A surface that mixes aromatic rings with charged side chains poses an awkward chemical problem: a binder has to cover the nonpolar patches without stranding the charges between them. The helical face of this Hpt domain-containing protein from Pacificibacter presented that problem to a nanobody. Nothing here was measured, and all structures and binding outcomes are computational predictions.

Target sequence: MINKKHSQTAIEQKLAQTLERTKQRFIVDLNHKIAEIETIQILIQNETERQNALARLAFITHRFSGIAATLGLQSIGDCAAEIEQQIASFIQTPTQLSILSGRIEKLLDLMEDAIVKAL

Starting nanobody, numbered sequentially rather than by an antibody scheme: QVQLQESGGGLVQAGGSLRLSCAASGNTSSIASMGWYRQAPGKEREFVAGIDGDRTFYADSVKGRFTISRDNAKNTVYLQMNSLKPEDTAVYYCAADLPFSARDYWGQGTQVTVSS

Folding the sequences together gives this model.
């Protein structure tokens, strides 16, 4: 006979299982975002394409920073937040662009590592 | 599992306006973000605008001319396009992200043609 304590524990276990399945599904789909971000990395080096590509990257990283921590992917979320904040502060110098490119490479590495660990 | 249908495209003279709609159907109970992309012949698909909650994002080439908005009750996103230029000619695609998904869902596209 299940009382309130046992029923609450069963609910918590189901939530944890759902979050883990959701995390695994998210990780499997990261390949699509990796390809998109790799394209952006090329486009930001072209002065005429840079600002449109940065707007697209800000959109992507805003989404990642909002959901990754809930899925236990805190490092991806933190890196995405750094990228979004840098874009919001405007990128005007070659040094700022180089720092951004390094952050993008870090984000890609973290995403690839998550995929490998899930295999 | 989610289907997106764009509408509102067509032929318009330069300086004119169009309003695109993207209606989501299927298992859509909480779409997290939606966006518009476009692809001109022989070019790569490019980002136009996105909306996530109250935050909006615009490509520089459309800032001040295009406005993205969202009706959550209808699971529909809109793109108001003003001061249209011939270089805005493209197939416009809607995309949507579901909560906790890295996979984008795409519509079939709607043609926008701006004559000079």
């Amino acid at each position: 006979m299940i009382n309130k304590k046992h029923s609450q524990t069963a609910i918590e276990q189901k939530l944890a299982q759902t979050l883990e399945r959701t995390k695994q599904r998210f990780i499997v789909d990261l390949n699509h975002k990796i390809a998109e971000i790799e394209t952006i990395q090329i486009l930001i080096q072209n002065e005429t394409e840079r600002q449109n590509a940065l707007a697209r990257l800000a959109f992507i990283t805003h989404r990642f920073s909002g959901i990754a921590a809930t899925l236990g992917l805190q490092s991806i979320g933190d890196c995405a937040a750094e990228i979004e904040q840098q874009i919001a502060s405007f990128i005007q110098t070659p040094t700022q662009l180089s720092i951004l490119s390094g952050r993008i490479e870090k984000l890609l590495d973290l995403m690839e590592d998550a995929i490998v660990k899930a295999l | 599992q989610v289907q997106l249908q764009e509408s509102g495209g067509g032929l318009v003279q330069a300086g004119g306006s169009l309003r695109l709609s993207c209606a989501a159907s299927g298992n859509t109970s909480s779409i997290a973000s939606m966006g518009w992309y476009r692809q001109a012949p022989g070019k790569e698909r490019e980002f136009v605008a996105g909306i996530d909650g109250d935050r909006t994002f615009y490509a520089d080439s459309v800032k001040g001319r295009f406005t993205i908005s969202r009706d959550n009750a209808k699971n529909t996103v809109y793109l108001q396009m003003n001061s249209l230029k011939p270089e805005d000619t493209a197939v416009y695609y809607c995309a949507a992200d579901l909560p906790f998904s890295a996979r984008d869902y795409w519509g079939q596209g709607t043609q926008v043609t701006v004559s000079s």

In the starting model, the nanobody's Ser33, Phe47 and Phe57 gathered around target Phe59, while CDR3 reached across target Phe26, Asp29, Lys33 and Arg63. Each round altered the best design so far, called the template, and all substitutions were in the binder.

Round 1 combined p.Ser33Leu/p.Ser101Tyr, and the calculation strongly disfavored the pair. Ser33 in CDR1 had rested against target Phe59, while Ser101 in CDR3 had only grazed target Phe26, Asp29 and Arg63. The variant could not be placed reliably. The larger side chains may have crowded the interface, but their effects could not be separated.

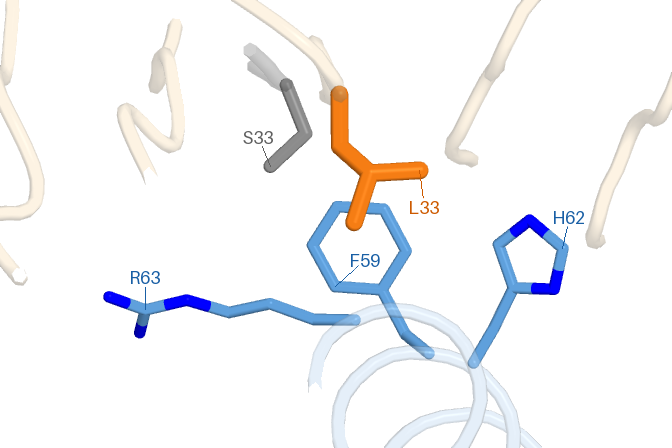
The p.Ser33Leu site with target Phe59, His62 and Arg63; close-ups show the old side chain in gray, the new in orange and target residues in blue. Here and below, any dashes link polar atoms that lie close in one sampled model; the text follows the consensus of the predictions, so the two can differ.

In round 2, p.Phe57Asn was strongly disfavored. The CDR2 phenylalanine had lain against target Ala58, Phe59 and His62, and with asparagine no dependable complex emerged. A short polar amide was probably a poor replacement for a broad ring against this largely aromatic patch.

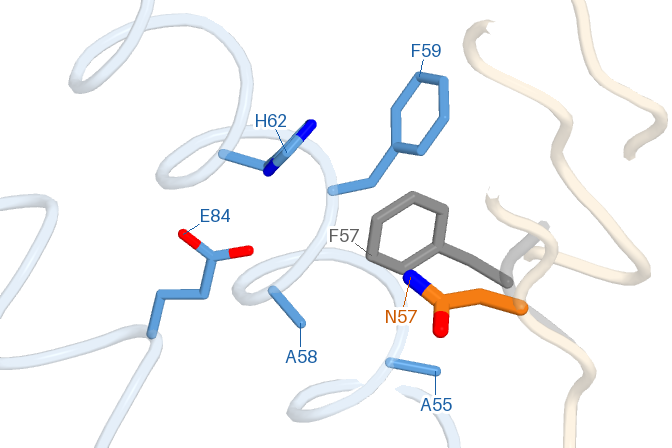
The p.Phe57Asn substitution beside target Ala58, Phe59 and His62.

Round 3 tried p.Gly50Ala, which was disfavored. Gly50 in CDR2 had sat just within reach of target Phe59, and adding a methyl group left the binding mode uncertain. Such a marginal contact explained little, although tight space or a backbone preference for glycine could have been responsible.

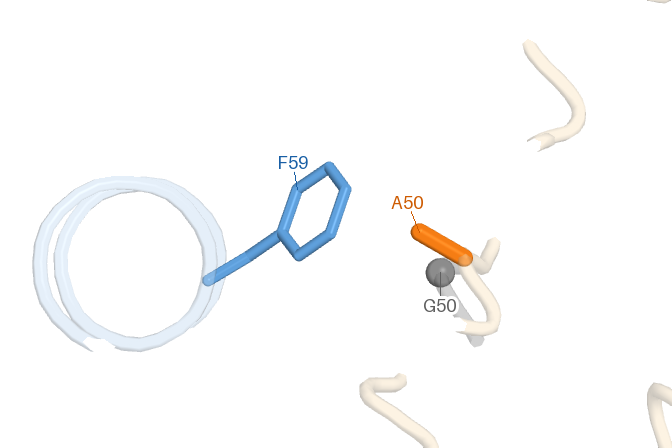
The p.Gly50Ala substitution with target Phe59.

Round 4 introduced p.Asp97Thr, which the calculation strongly favored, and this became the template. At the base of CDR3, aspartate had both packed against target Arg63 and formed a salt bridge with it. Threonine kept the packing without the charge. Stripping water from a carboxylate is costly, so the ion pair may have returned less than it cost, making a small neutral side chain the better neighbor.

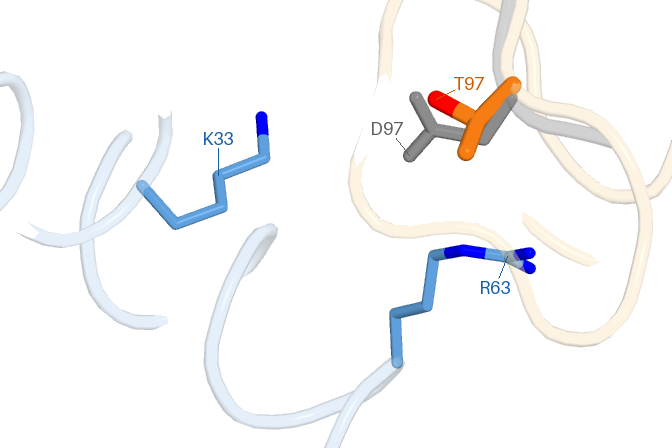
The p.Asp97Thr substitution near target Lys33 and Arg63.

In round 5, p.Ala102Val was favored and was carried forward alongside Thr97. The CDR3 alanine had touched target Phe26, Asp29 and Leu30; valine met Phe26, Asp29, Lys33 and Phe64. Its extra methyl groups plausibly filled the space by the two target rings more completely. The gain came even though binder Thr97 no longer packed against target Arg63.

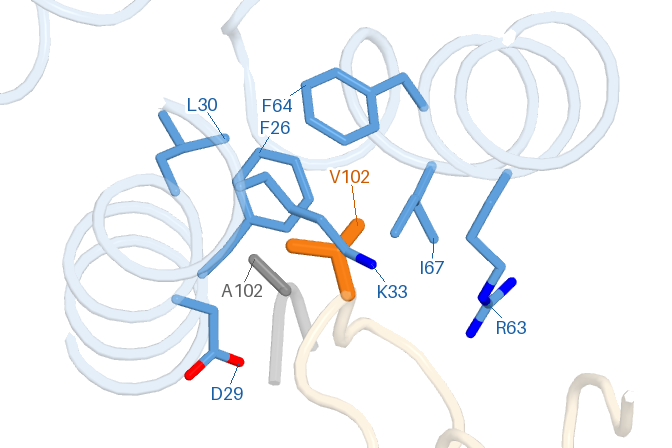
The p.Ala102Val substitution among target Phe26, Asp29, Leu30, Lys33 and Phe64.

Round 6 paired p.Ser33Asp/p.Phe100Tyr and was strongly disfavored. Asp33 preserved the contact with target Phe59 and added a salt bridge to Arg63. In CDR3, Tyr100 retained the phenylalanine's contacts with target Thr22 and Ile67 and also reached Leu71. These additions did not explain the result. Partial burial of the new carboxylate or hydroxyl might have been costly, but neither was tested alone.

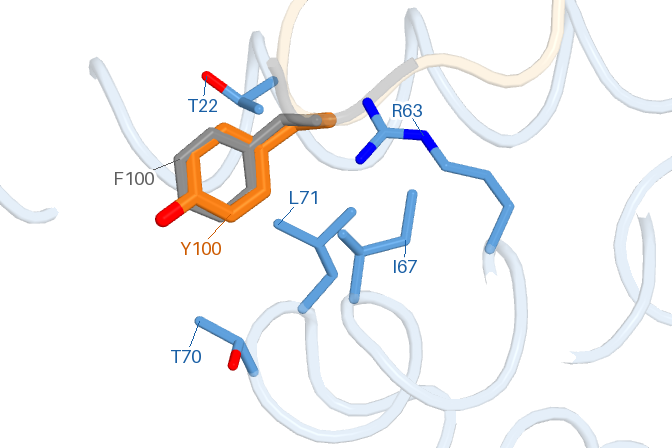
The p.Phe100Tyr substitution with target Thr22, Ile67, Thr70 and Leu71.

Round 7 brought p.Ile51Arg/p.Arg55Val into CDR2; the calculation favored the pair, and both entered the template. Position 51 only skimmed target Phe59 before and after. Val55 still leaned on target His62 but gave up the arginine's salt bridge to Glu84. Elsewhere, binder Asp52 gained a salt bridge to target Arg63, and binder Phe47 gained a backbone hydrogen bond to target Asn52, while binder Asp60 lost its contacts with target Gln51 and Asn52. The benefit may have come from this resettling of the interface, and it could not be assigned to either substitution.

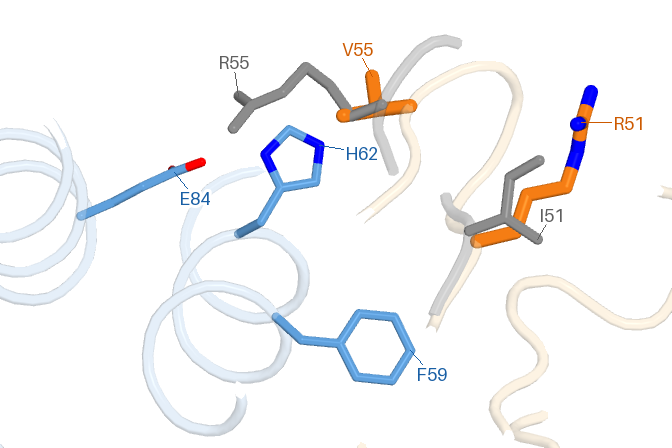
The p.Ile51Arg/p.Arg55Val pair with target Phe59, His62 and Glu84.

In round 8, p.Asp104Asn was disfavored. The CDR3 aspartate had formed a salt bridge with target Lys33 while lying near the like charge of Glu36. Asparagine removed that repulsion but kept only a glancing contact with the lysine, suggesting that the ion pair had been worth its price. Binder Asp60 also recovered its contacts with target Gln51 and Asn52, and binder Phe47 lost its backbone hydrogen bond.

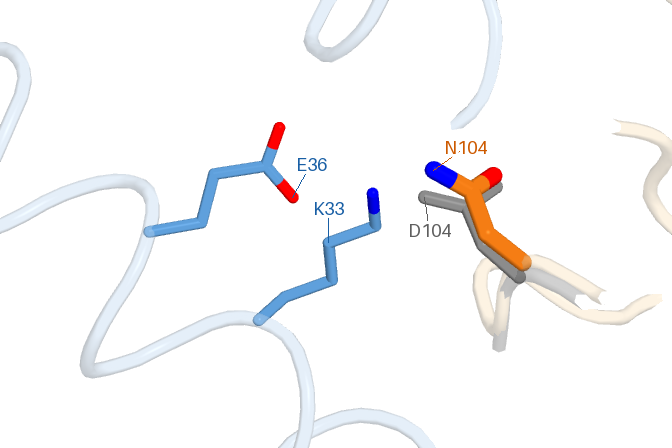
The p.Asp104Asn substitution beside target Lys33 and Glu36.

Round 9 tested p.Phe57Gln/p.Pro99Trp, which the calculation disfavored by a wide margin. Phe57 had covered target Ala58, Phe59 and His62, whereas Pro99 in CDR3 had scarcely reached target Arg63. No trustworthy arrangement was found for the variant. Losing the ring at 57 could have sufficed, as in round 2, though exchanging a rigid proline for bulky tryptophan might also have reshaped the loop.

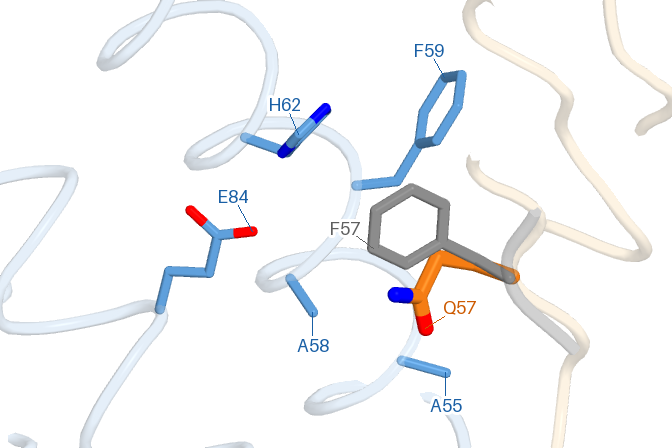
The p.Phe57Gln substitution near target Ala58, Phe59 and His62.

The substitutions in round 10, p.Ala32Ser/p.Asp104Glu, were disfavored. Ser32 in CDR1 turned a faint contact with target Arg63 into a hydrogen bond, and Glu104 kept both the salt bridge to target Lys33 and the proximity to Glu36. Binder Ser33 and Phe100 gained packing against target Arg63 and Thr70, respectively. The contacts offered no clear reason for the decline, though the longer, more flexible acid may have been harder to hold in place.

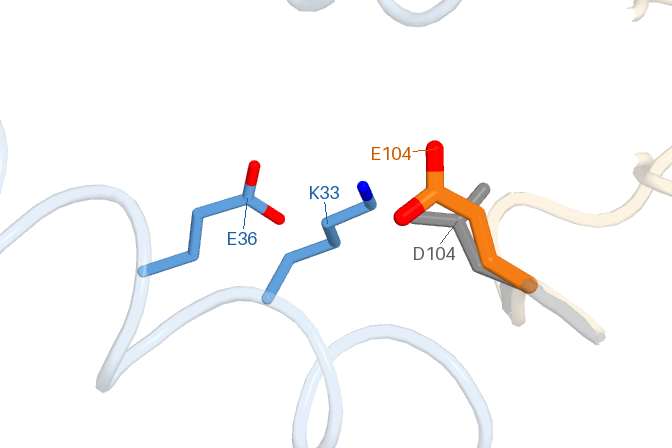
The p.Asp104Glu substitution with target Lys33 and Glu36.

Round 11 combined p.Gly35Asp/p.Arg51Tyr and was heavily disfavored. Both Gly35 in CDR1 and Arg51 had been at the fringe of target Phe59, and the variant had no well-defined position on the target. A carboxylate introduced near an aromatic ring, where there had been no side chain, was a plausible liability, but the tyrosine could also have contributed.

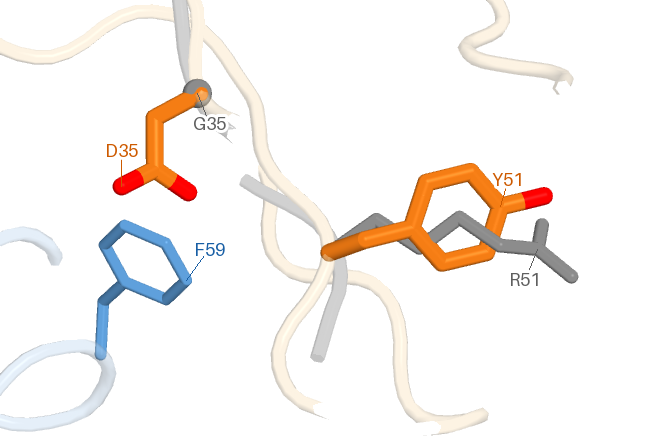
The p.Gly35Asp/p.Arg51Tyr variant laid onto the template's pose, with target Phe59.

In round 12, p.Met34Leu/p.Val102Tyr was strongly disfavored by the calculation. Met34 in CDR1 had made little contact with target Phe59, while Val102 in this template nestled among target Phe26, Asp29, Leu30, Lys33 and Phe64. The new complex was too uncertain to interpret. Tyrosine may have overfilled a space that suited valine, although an effect of Leu34 could not be excluded.

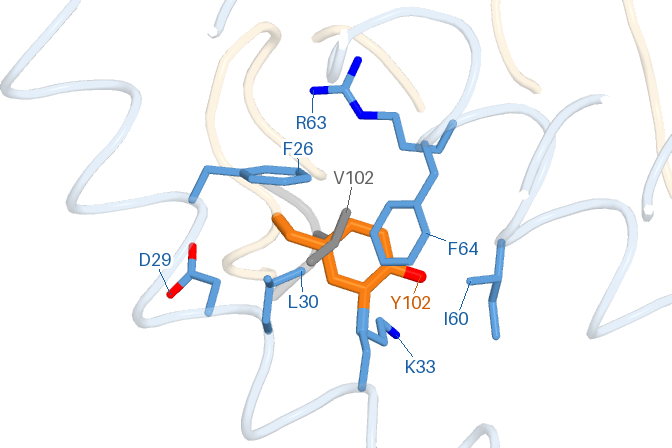
The p.Val102Tyr substitution among target Phe26, Asp29, Leu30, Lys33 and Phe64.

Round 13 made p.Ser101Asn/p.Asp104Leu, and the pair was sharply disfavored. In the template, Ser101 had a hydrogen bond to target Asp29 and a backbone hydrogen bond to Arg63; Asn101 merely brushed target Glu36 and Arg56. Leu104 lay against target Ala55 and Arg56, with the salt bridge to Lys33 gone. Binder Val102 also lost its packing with target Asp29 and Leu30, and binder Phe47 its hydrogen bond to target Asn52. CDR3 appeared to have shifted once these polar anchors were replaced.

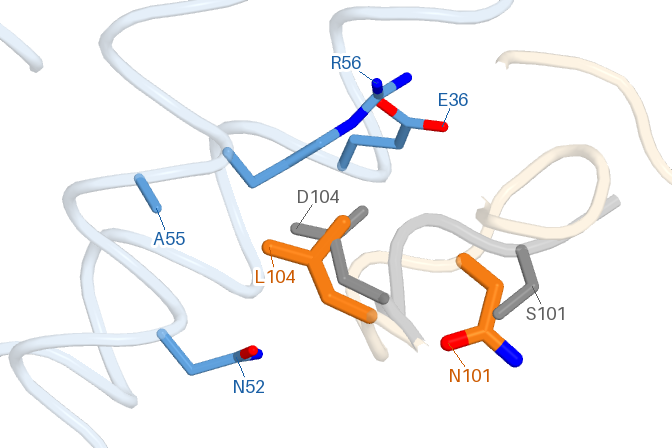
The p.Ser101Asn/p.Asp104Leu pair with target Glu36, Ala55 and Arg56, the old binder laid onto the new pose.

Round 14 introduced p.Val102Arg/p.Arg103Tyr, which the calculation strongly disfavored. Val102 had occupied the site lined by target Phe26, Leu30 and Phe64, and its CDR3 neighbor Arg103 had run along target Asp29 and His32. No reliable binding geometry remained. Either a long cation in the valine's site or the loss of a positive charge beside target Asp29 could have been to blame.

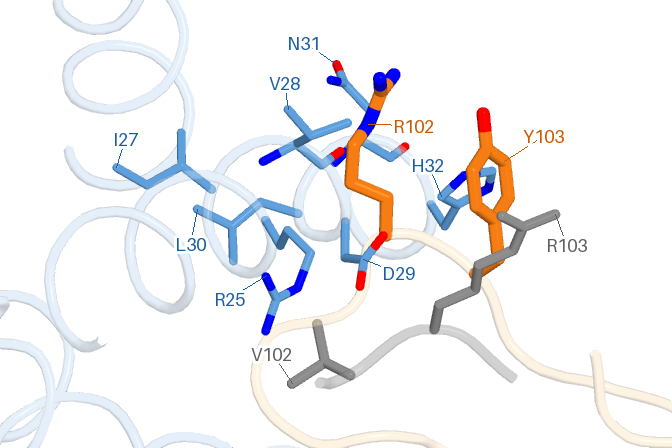
The p.Val102Arg/p.Arg103Tyr variant laid onto the template's pose, with target Asp29, Leu30 and His32.

In round 15, p.Phe57Leu/p.Phe100Ile was disfavored by a large margin. Phe57 had contacted target Ala58, Phe59 and His62, and Phe100 had rested on target Thr22. Although both replacements were hydrophobic, the nanobody could not be positioned with confidence. This suggested that the size or flat shape of a ring mattered at one or both sites.

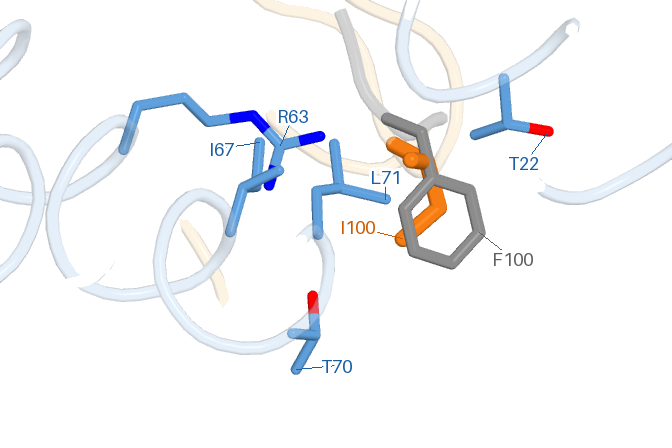
The p.Phe100Ile substitution with target Thr22, Ile67, Thr70 and Leu71.

Round 16 tried p.Asp104Phe, and it was strongly disfavored. Where aspartate had paired with target Lys33, phenylalanine lay against target Ala55, Arg56 and Phe59, and the nanobody sat differently on the target. Together with the leucine variant, this suggested that a hydrophobic residue at 104 could not keep CDR3 in register.

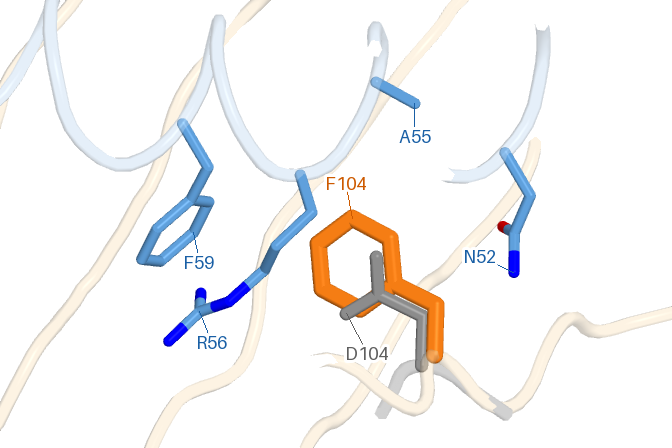
The p.Asp104Phe substitution with target Ala55, Arg56 and Phe59, the old binder laid onto the new pose.

The best design overall was the template from round 7, carrying p.Ile51Arg/p.Arg55Val/p.Asp97Thr/p.Ala102Val. The calculation strongly favored it over the starting nanobody and predicted its interface with confidence.

Final sequence: QVQLQESGGGLVQAGGSLRLSCAASGNTSSIASMGWYRQAPGKEREFVAGRDGDVTFYADSVKGRFTISRDNAKNTVYLQMNSLKPEDTAVYYCAATLPFSVRDYWGQGTQVTVSS

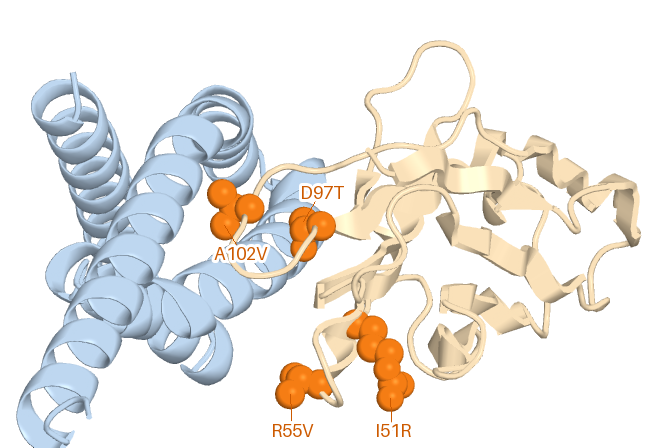
The whole final complex, with the target in pale blue, the binder in pale orange and side chains that differ from the start as orange spheres.

Against this target, the predictions favored aromatic cover for the helix bearing target Phe59 and His62. Binder Phe57 was the clearest requirement, since every variant lacking it fared much worse, including a single substitution. Binder Tyr37 and Phe47 lay along the same helix but were never varied. Nearby, the predictions favored keeping Gly50, and were consistent with keeping Ser33 and Gly35 small and uncharged, though those two changed only in pairs. Arg51 and Val55 were supported only as a combination.

In CDR3, the predictions favored neutral threonine over aspartate at 97; in the final model it hydrogen-bonded to target Arg63, whose charge was met by binder Asp52. They favored a compact, branched hydrophobe at 102, against target Phe26, Leu30 and Phe64, and a short acid at 104 facing target Lys33. Binder Phe100, Ser101 and Arg103 were best retained, on the weaker evidence of paired substitutions. The changes to avoid were loss of the ring at 57, neutral or hydrophobic replacements at 104, and probably bulky residues at 102. Salt bridges had to be judged individually, because favored designs gave some up and a disfavored design gained one.